# A nanobody against a Streptomyces winged-helix regulator

Let's begin with a tryptophan, a broad aromatic side chain on a helix, with a leucine beside it and charged residues close by. It belongs to our target, a winged helix-turn-helix transcriptional regulator from an unclassified Streptomyces, possibly just one domain of it.

The target: MMRSRARDLNVCGVTAAIVVIDGKWKTALLWLLESGPHRPAELRRKLPGLSEKVLTQALREMETDGLVHREVHDVLPLKTVYSLTDFGRDLAEALAPLSDWGHRRLEKLAETETRAGAETEIETEAARSAS

Our starting nanobody: EVQLVESGGGLVQPGGSLRLSCAASGRTSFIDGYGWFRQAPGKGRELVASIKVVGDRTYYPDSVEGRFTISRDNAKRMVYLQMNSLRAEDTAVYYCAAGFLFGGTALYEYWGQGTQVTVSS

Every structure and binding outcome here is computed, and none is measured. Numbering runs sequentially along each chain, without an antibody scheme. Swaps are always in the binder, and each mutant is built on and compared with the parent, the best design so far.

## 1. S29→D, D32→T, V54→I

Where S29→D, D32→T and V54→I are made, predicted affinity falls sharply. In the parent, these positions hydrogen-bond to target S99 and H103 and pack against target H103, L106 and E107. The mutant has no reliable pose, so we cannot single out a cause.

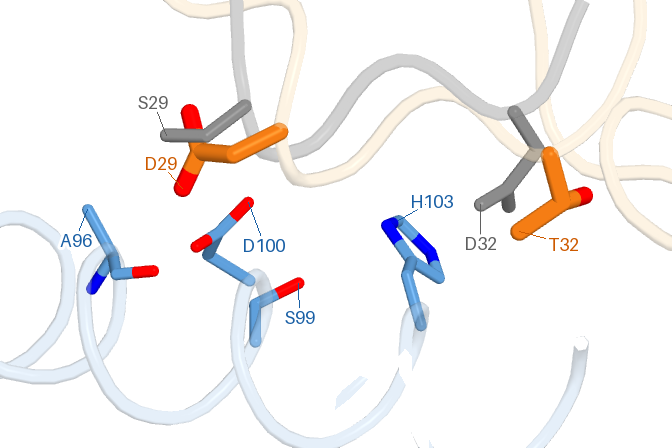
S29→D and D32→T near target S99, D100 and H103, with old side chains gray, new ones orange and target residues blue. Only one of the repeated predictions is pictured each time, with dashes for its possible hydrogen bonds; the text follows the consensus of the predictions, so the two can differ.

## 2. R27→K, V53→T

Owing to R27→K and V53→T, the modelled complex weakens greatly. In CDR1, lysine keeps arginine's salt bridges to target E34 and E93. In CDR2, the more polar threonine only grazes target H103, where valine packed, and the binder shifts. Lost packing may contribute.

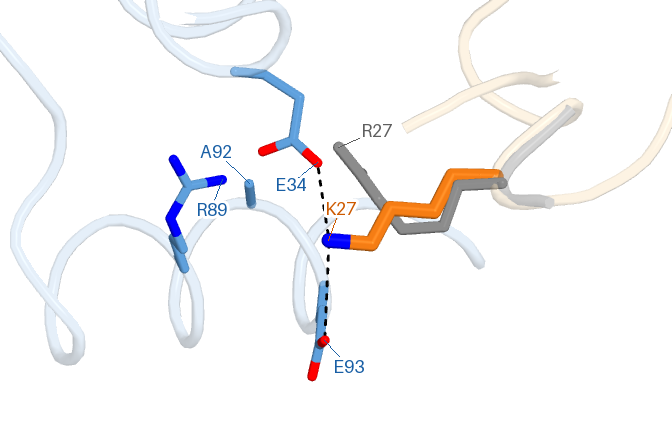
R27→K beside target E34 and E93.

## 3. V54→A, F100→Y

Together, V54→A and F100→Y render the binder far less sticky in the prediction, with no dependable pose. Alanine trims a side chain that rested on target H103, L106 and E107. Tyrosine adds a hydroxyl to the CDR3 ring lying against target W31 and L32. Either could spoil a close fit.

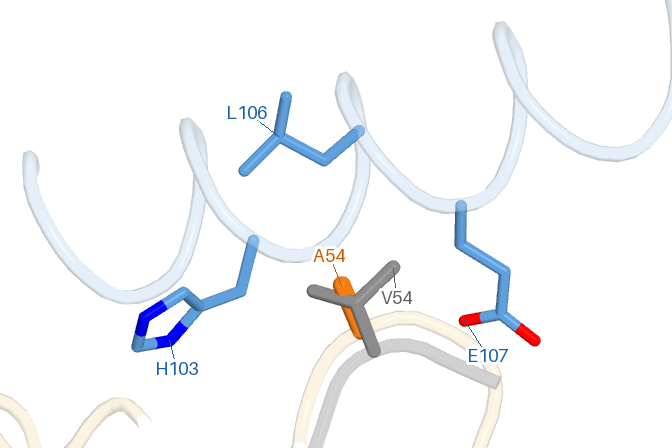
V54→A beside target H103, L106 and E107.

## 4. R27→S, V53→I, L107→D

Following R27→S, V53→I and L107→D, we expect much weaker binding than the parent's. Serine cannot replace arginine's salt bridges, isoleucine adds bulk by target H103, and aspartate brings charge near target K46 and L47. Without a credible pose, these remain suspects.

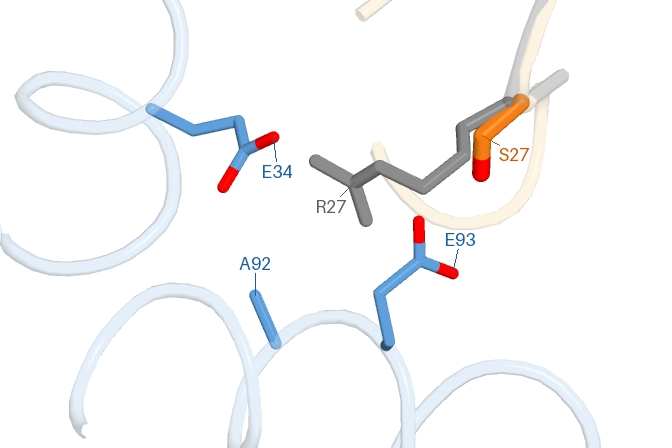
R27→S, laid onto the parent's pose, near target E34 and E93.

## 5. R57→K, L107→I

Next to the parent, the R57→K, L107→I mutant is predicted to bind better. Position 57 makes no lasting contact either way. Isoleucine brushes target K46 and L47, as leucine did, and now L32 too. Such faint contacts hardly explain the gain. We carry both swaps forward.

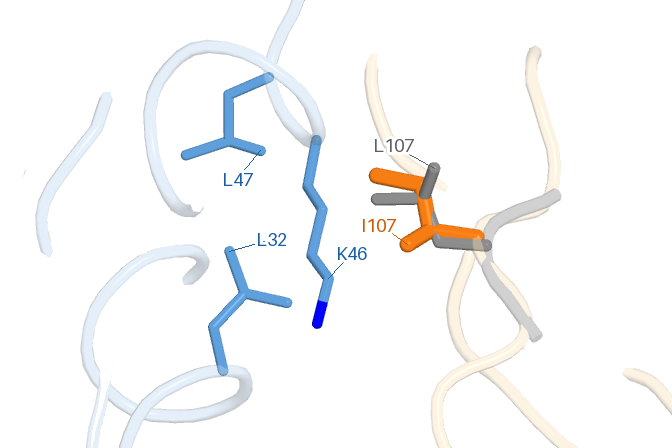
L107→I near target L32, K46 and L47.

## 6. S29→L, F30→W, V54→N

With S29→L, F30→W and V54→N, predicted affinity drops. Leucine trades serine's hydrogen bonds to target S99 and D100 for packing on W31 and E34. Tryptophan keeps most of phenylalanine's partners, while asparagine loses packing on target H103. The binder moves, breaking its R27 bridge to target E34, so the cost may be spread around.

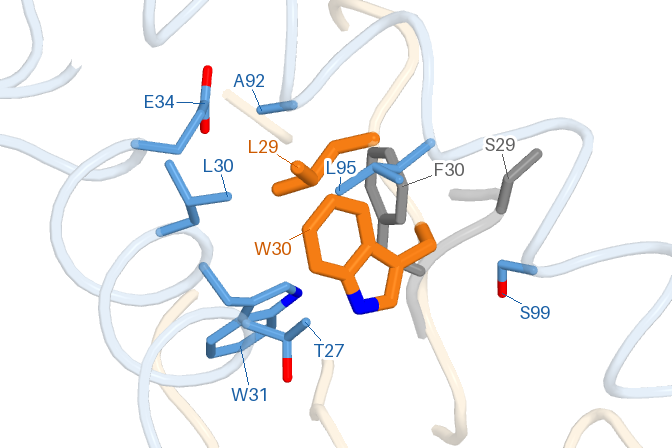
F30→W and S29→L among target W31, E34, A92 and L95.

## 7. R27→Y, V54→I, I107→L

Owing to R27→Y, V54→I and I107→L, the computed complex is much weaker. Tyrosine hydrogen-bonds to target E93 but cannot form the salt bridge to E34. Isoleucine keeps valine's partners, and restoring leucine drops a faint touch on target L32. The missing charge is a plausible cause.

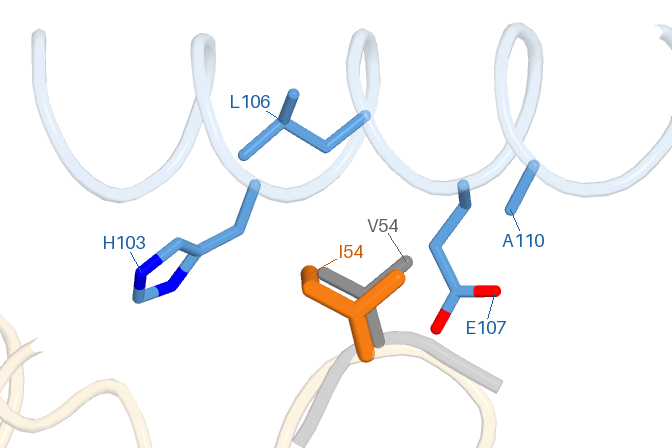
V54→I beside target H103, L106 and E107.

## 8. V54→R, F102→Q

The pair V54→R and F102→Q leaves the binder far less sticky in the model. Arginine reaches a salt bridge with target E119 but abandons H103 and E107. Glutamine hydrogen-bonds to the target's K24 backbone and still meets W25, A28 and L47. New polar bonds apparently cannot repay the lost hydrophobic packing.

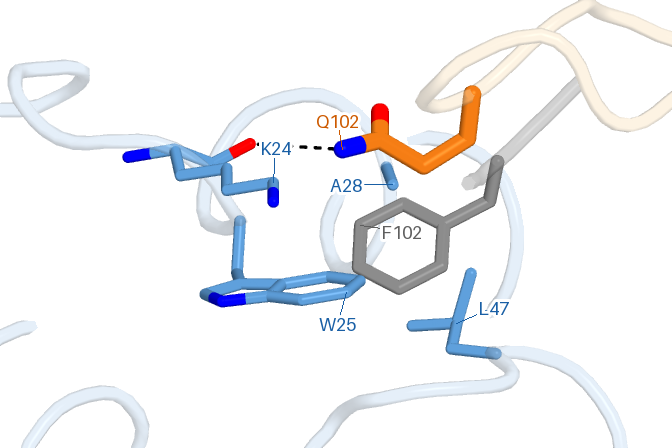
F102→Q among target K24, W25, A28 and L47.

## 9. S29→F, G55→K, Y59→T

Following S29→F, G55→K and Y59→T, the target is predicted to be bound better than by the parent. Phenylalanine gives up serine's hydrogen bonds and covers target A92, E93 and A96. Lysine packs on target E107 and pairs with E111, while position 59 has no steady contact before or after. Added packing and matched charge may both help. This becomes our parent.

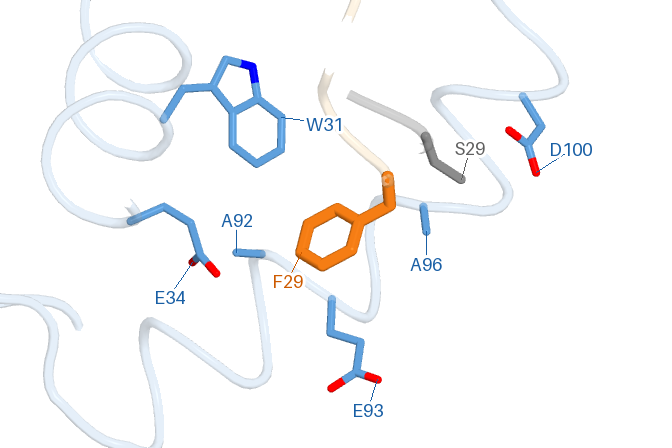
S29→F near target A92, E93 and A96.

## 10. F29→D, F30→D

Beside its parent, the F29→D, F30→D mutant should bind far worse, and the model finds no convincing pose. Two rings that covered target W31, E34, A92, E93 and A96 become carboxylates. That probably sacrifices packing and invites repulsion from the glutamates.

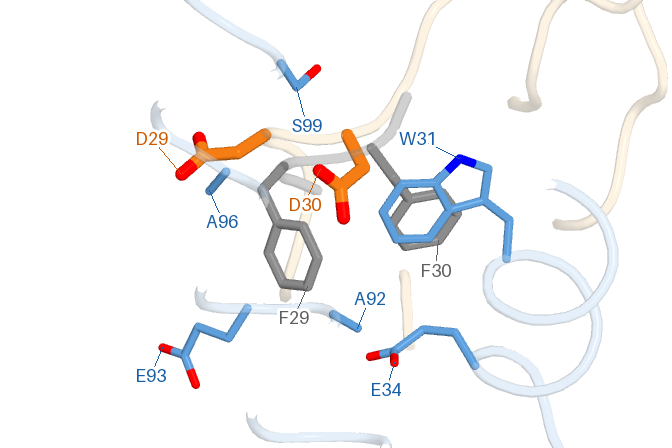
F29→D and F30→D, laid onto the parent's pose, near target W31, E34 and E93.

## 11. D32→N, T105→P

Where D32→N and T105→P are made, expected affinity plunges and the pose is uncertain. Asparagine removes the charge from the binder's hydrogen-bond partner for target H103. T105 has no stable target contact, but proline could reshape CDR3. We cannot separate these effects.

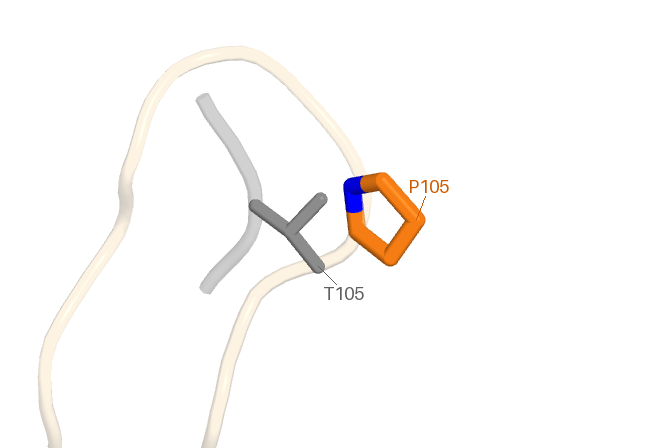
T105→P, laid onto the parent's pose, with no target residue close enough to draw.

## 12. F30→L, F102→I, Y110→K

With F30→L, F102→I and Y110→K, the predicted complex weakens. Leucine keeps target W31 but loses E34, and isoleucine loses target A28 and L47. Lysine exchanges tyrosine's packing on target S35 for contacts including a salt bridge to E34. That seems too little to offset two lost rings.

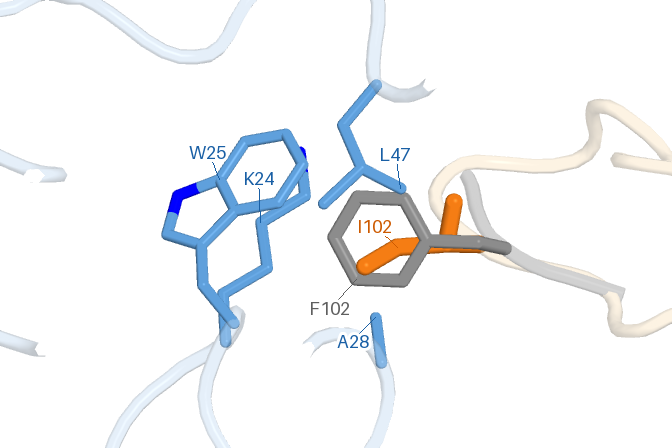
F102→I near target W25, A28 and L47.

## 13. F29→Y, D32→N

In the model, F29→Y and D32→N make the binder far less sticky, with no trustworthy pose. Tyrosine adds a hydroxyl to the ring on target A92, E93 and A96. Notice that all three mutants replacing binder D32 lack a firm pose. Its bond to target H103 may matter, though it never changes alone.

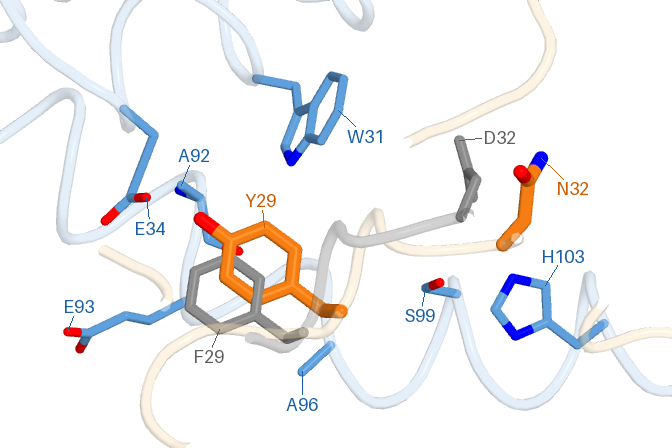
F29→Y and D32→N near target A92, E93, A96 and H103.

## 14. R27→K, E109→T

Following R27→K and E109→T, predicted binding is worse than the parent's. The pose shifts, and lysine holds none of arginine's contacts with target E34, R89 and E93. Threonine packs on target L32 but forfeits glutamate's hydrogen bonds to S35 and H38 and its bridge to K46. Both losses probably count.

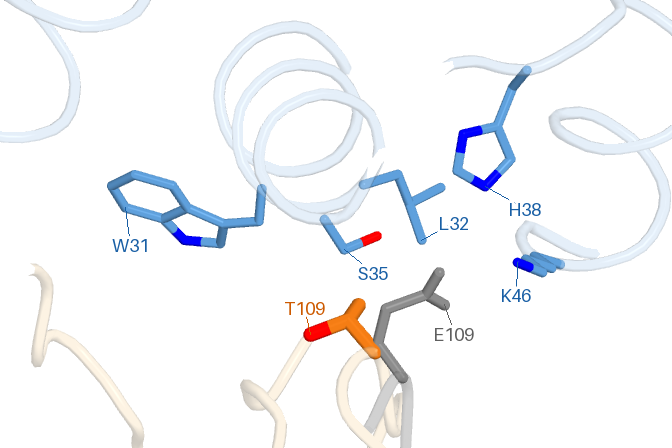
E109→T near target L32, S35, H38 and K46.

## 15. E109→D, Y110→L

Compared with the parent, the E109→D, Y110→L mutant binds better in the prediction. Aspartate keeps the bonds to target S35, H38 and K46 and adds packing on W31 and L32. Leucine leaves target S35 and only skims W31. The binder resettles, its R27 trading target E34 for D90. Perhaps the smaller side chains allow a closer seat. We keep both.

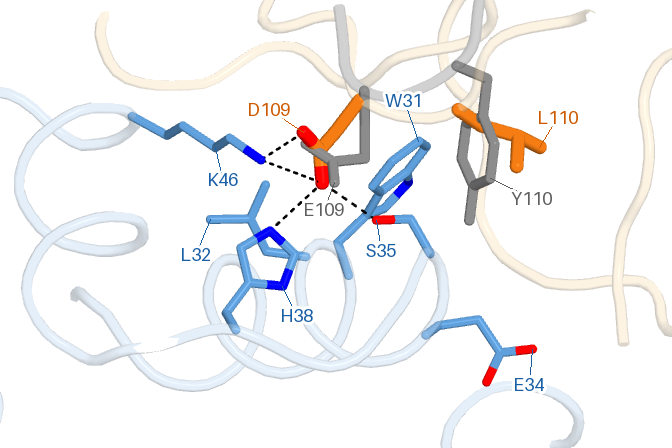
E109→D and Y110→L near target W31, S35, H38 and K46.

## 16. R27→Y, F100→L

Where R27→Y and F100→L are made, computed affinity falls steeply. Tyrosine still packs on target E93 but loses the bridges to D90 and E93 and the bond to R89's backbone. Leucine keeps target A28 and W31 but misses L32. Binder F30 also loses packing, suggesting the damage spreads.

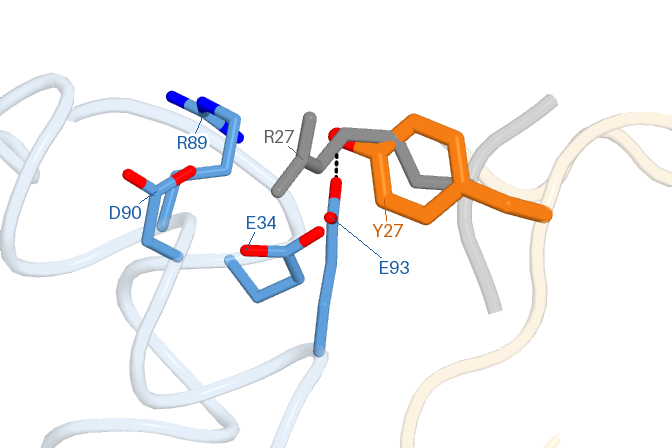
R27→Y near target R89, D90 and E93.

## 17. K55→D, D109→Y

Owing to K55→D and D109→Y, the modelled complex weakens markedly. Aspartate loses lysine's hold on target E107, perhaps through repulsion. Tyrosine packs on target W31, L32 and S35, but the hydrogen bonds and the K46 bridge vanish as the pose shifts. Packing seems a poor substitute for that network.

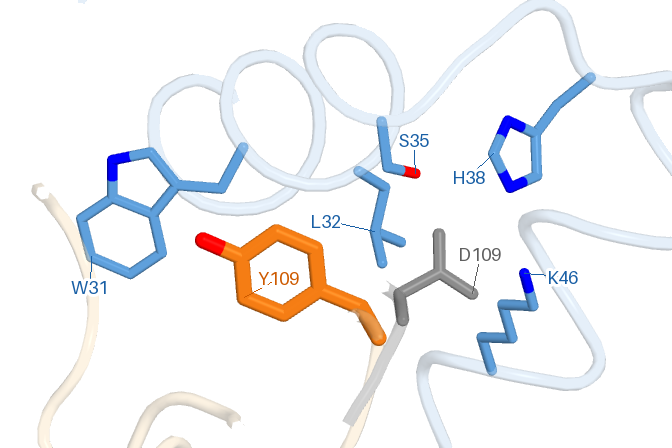
D109→Y near target S35, H38 and K46.

## What this target wants

Our best design is mutant 15, carrying S29→F, G55→K, R57→K, Y59→T, L107→I, E109→D and Y110→L. It is predicted to bind far better than the start, with a confidently modelled interface.

Its sequence: EVQLVESGGGLVQPGGSLRLSCAASGRTFFIDGYGWFRQAPGKGRELVASIKVVKDKTTYPDSVEGRFTISRDNAKRMVYLQMNSLRAEDTAVYYCAAGFLFGGTAIYDLWGQGTQVTVSS

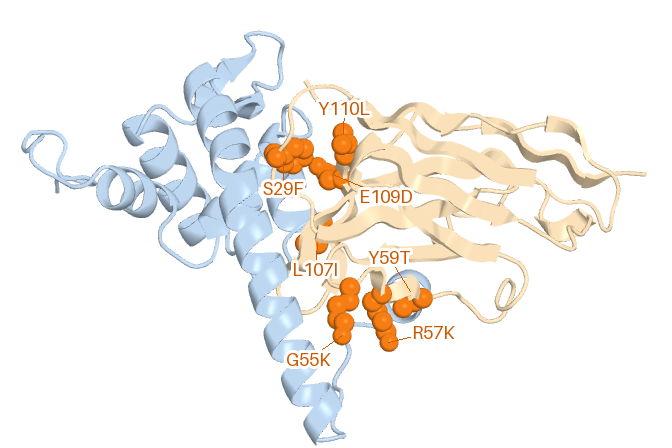
The whole final complex, target pale blue and binder pale orange, with side chains that differ from the start as orange spheres.

Swaps always come in groups here, so preferences at single positions are inferences. The predictions favor a phenylalanine core: binder F29, F30 and F100 around target W31, and binder F102 against target W25, A28 and L47. In CDR2, they favor compact valines at 53 and 54 against the target's H103 helix.

Around that packing, they favor matched polar partners: binder R27 for target D90 and E93, binder K55 for target E107, and binder D32 for target H103. Binder position 109 calls for an acid, aspartate in our best design, to engage target S35, H38 and K46.

They argue against acids at binder positions 29, 30 and 55, against shrinking the core rings or making them polar, and against replacing R27, even with lysine.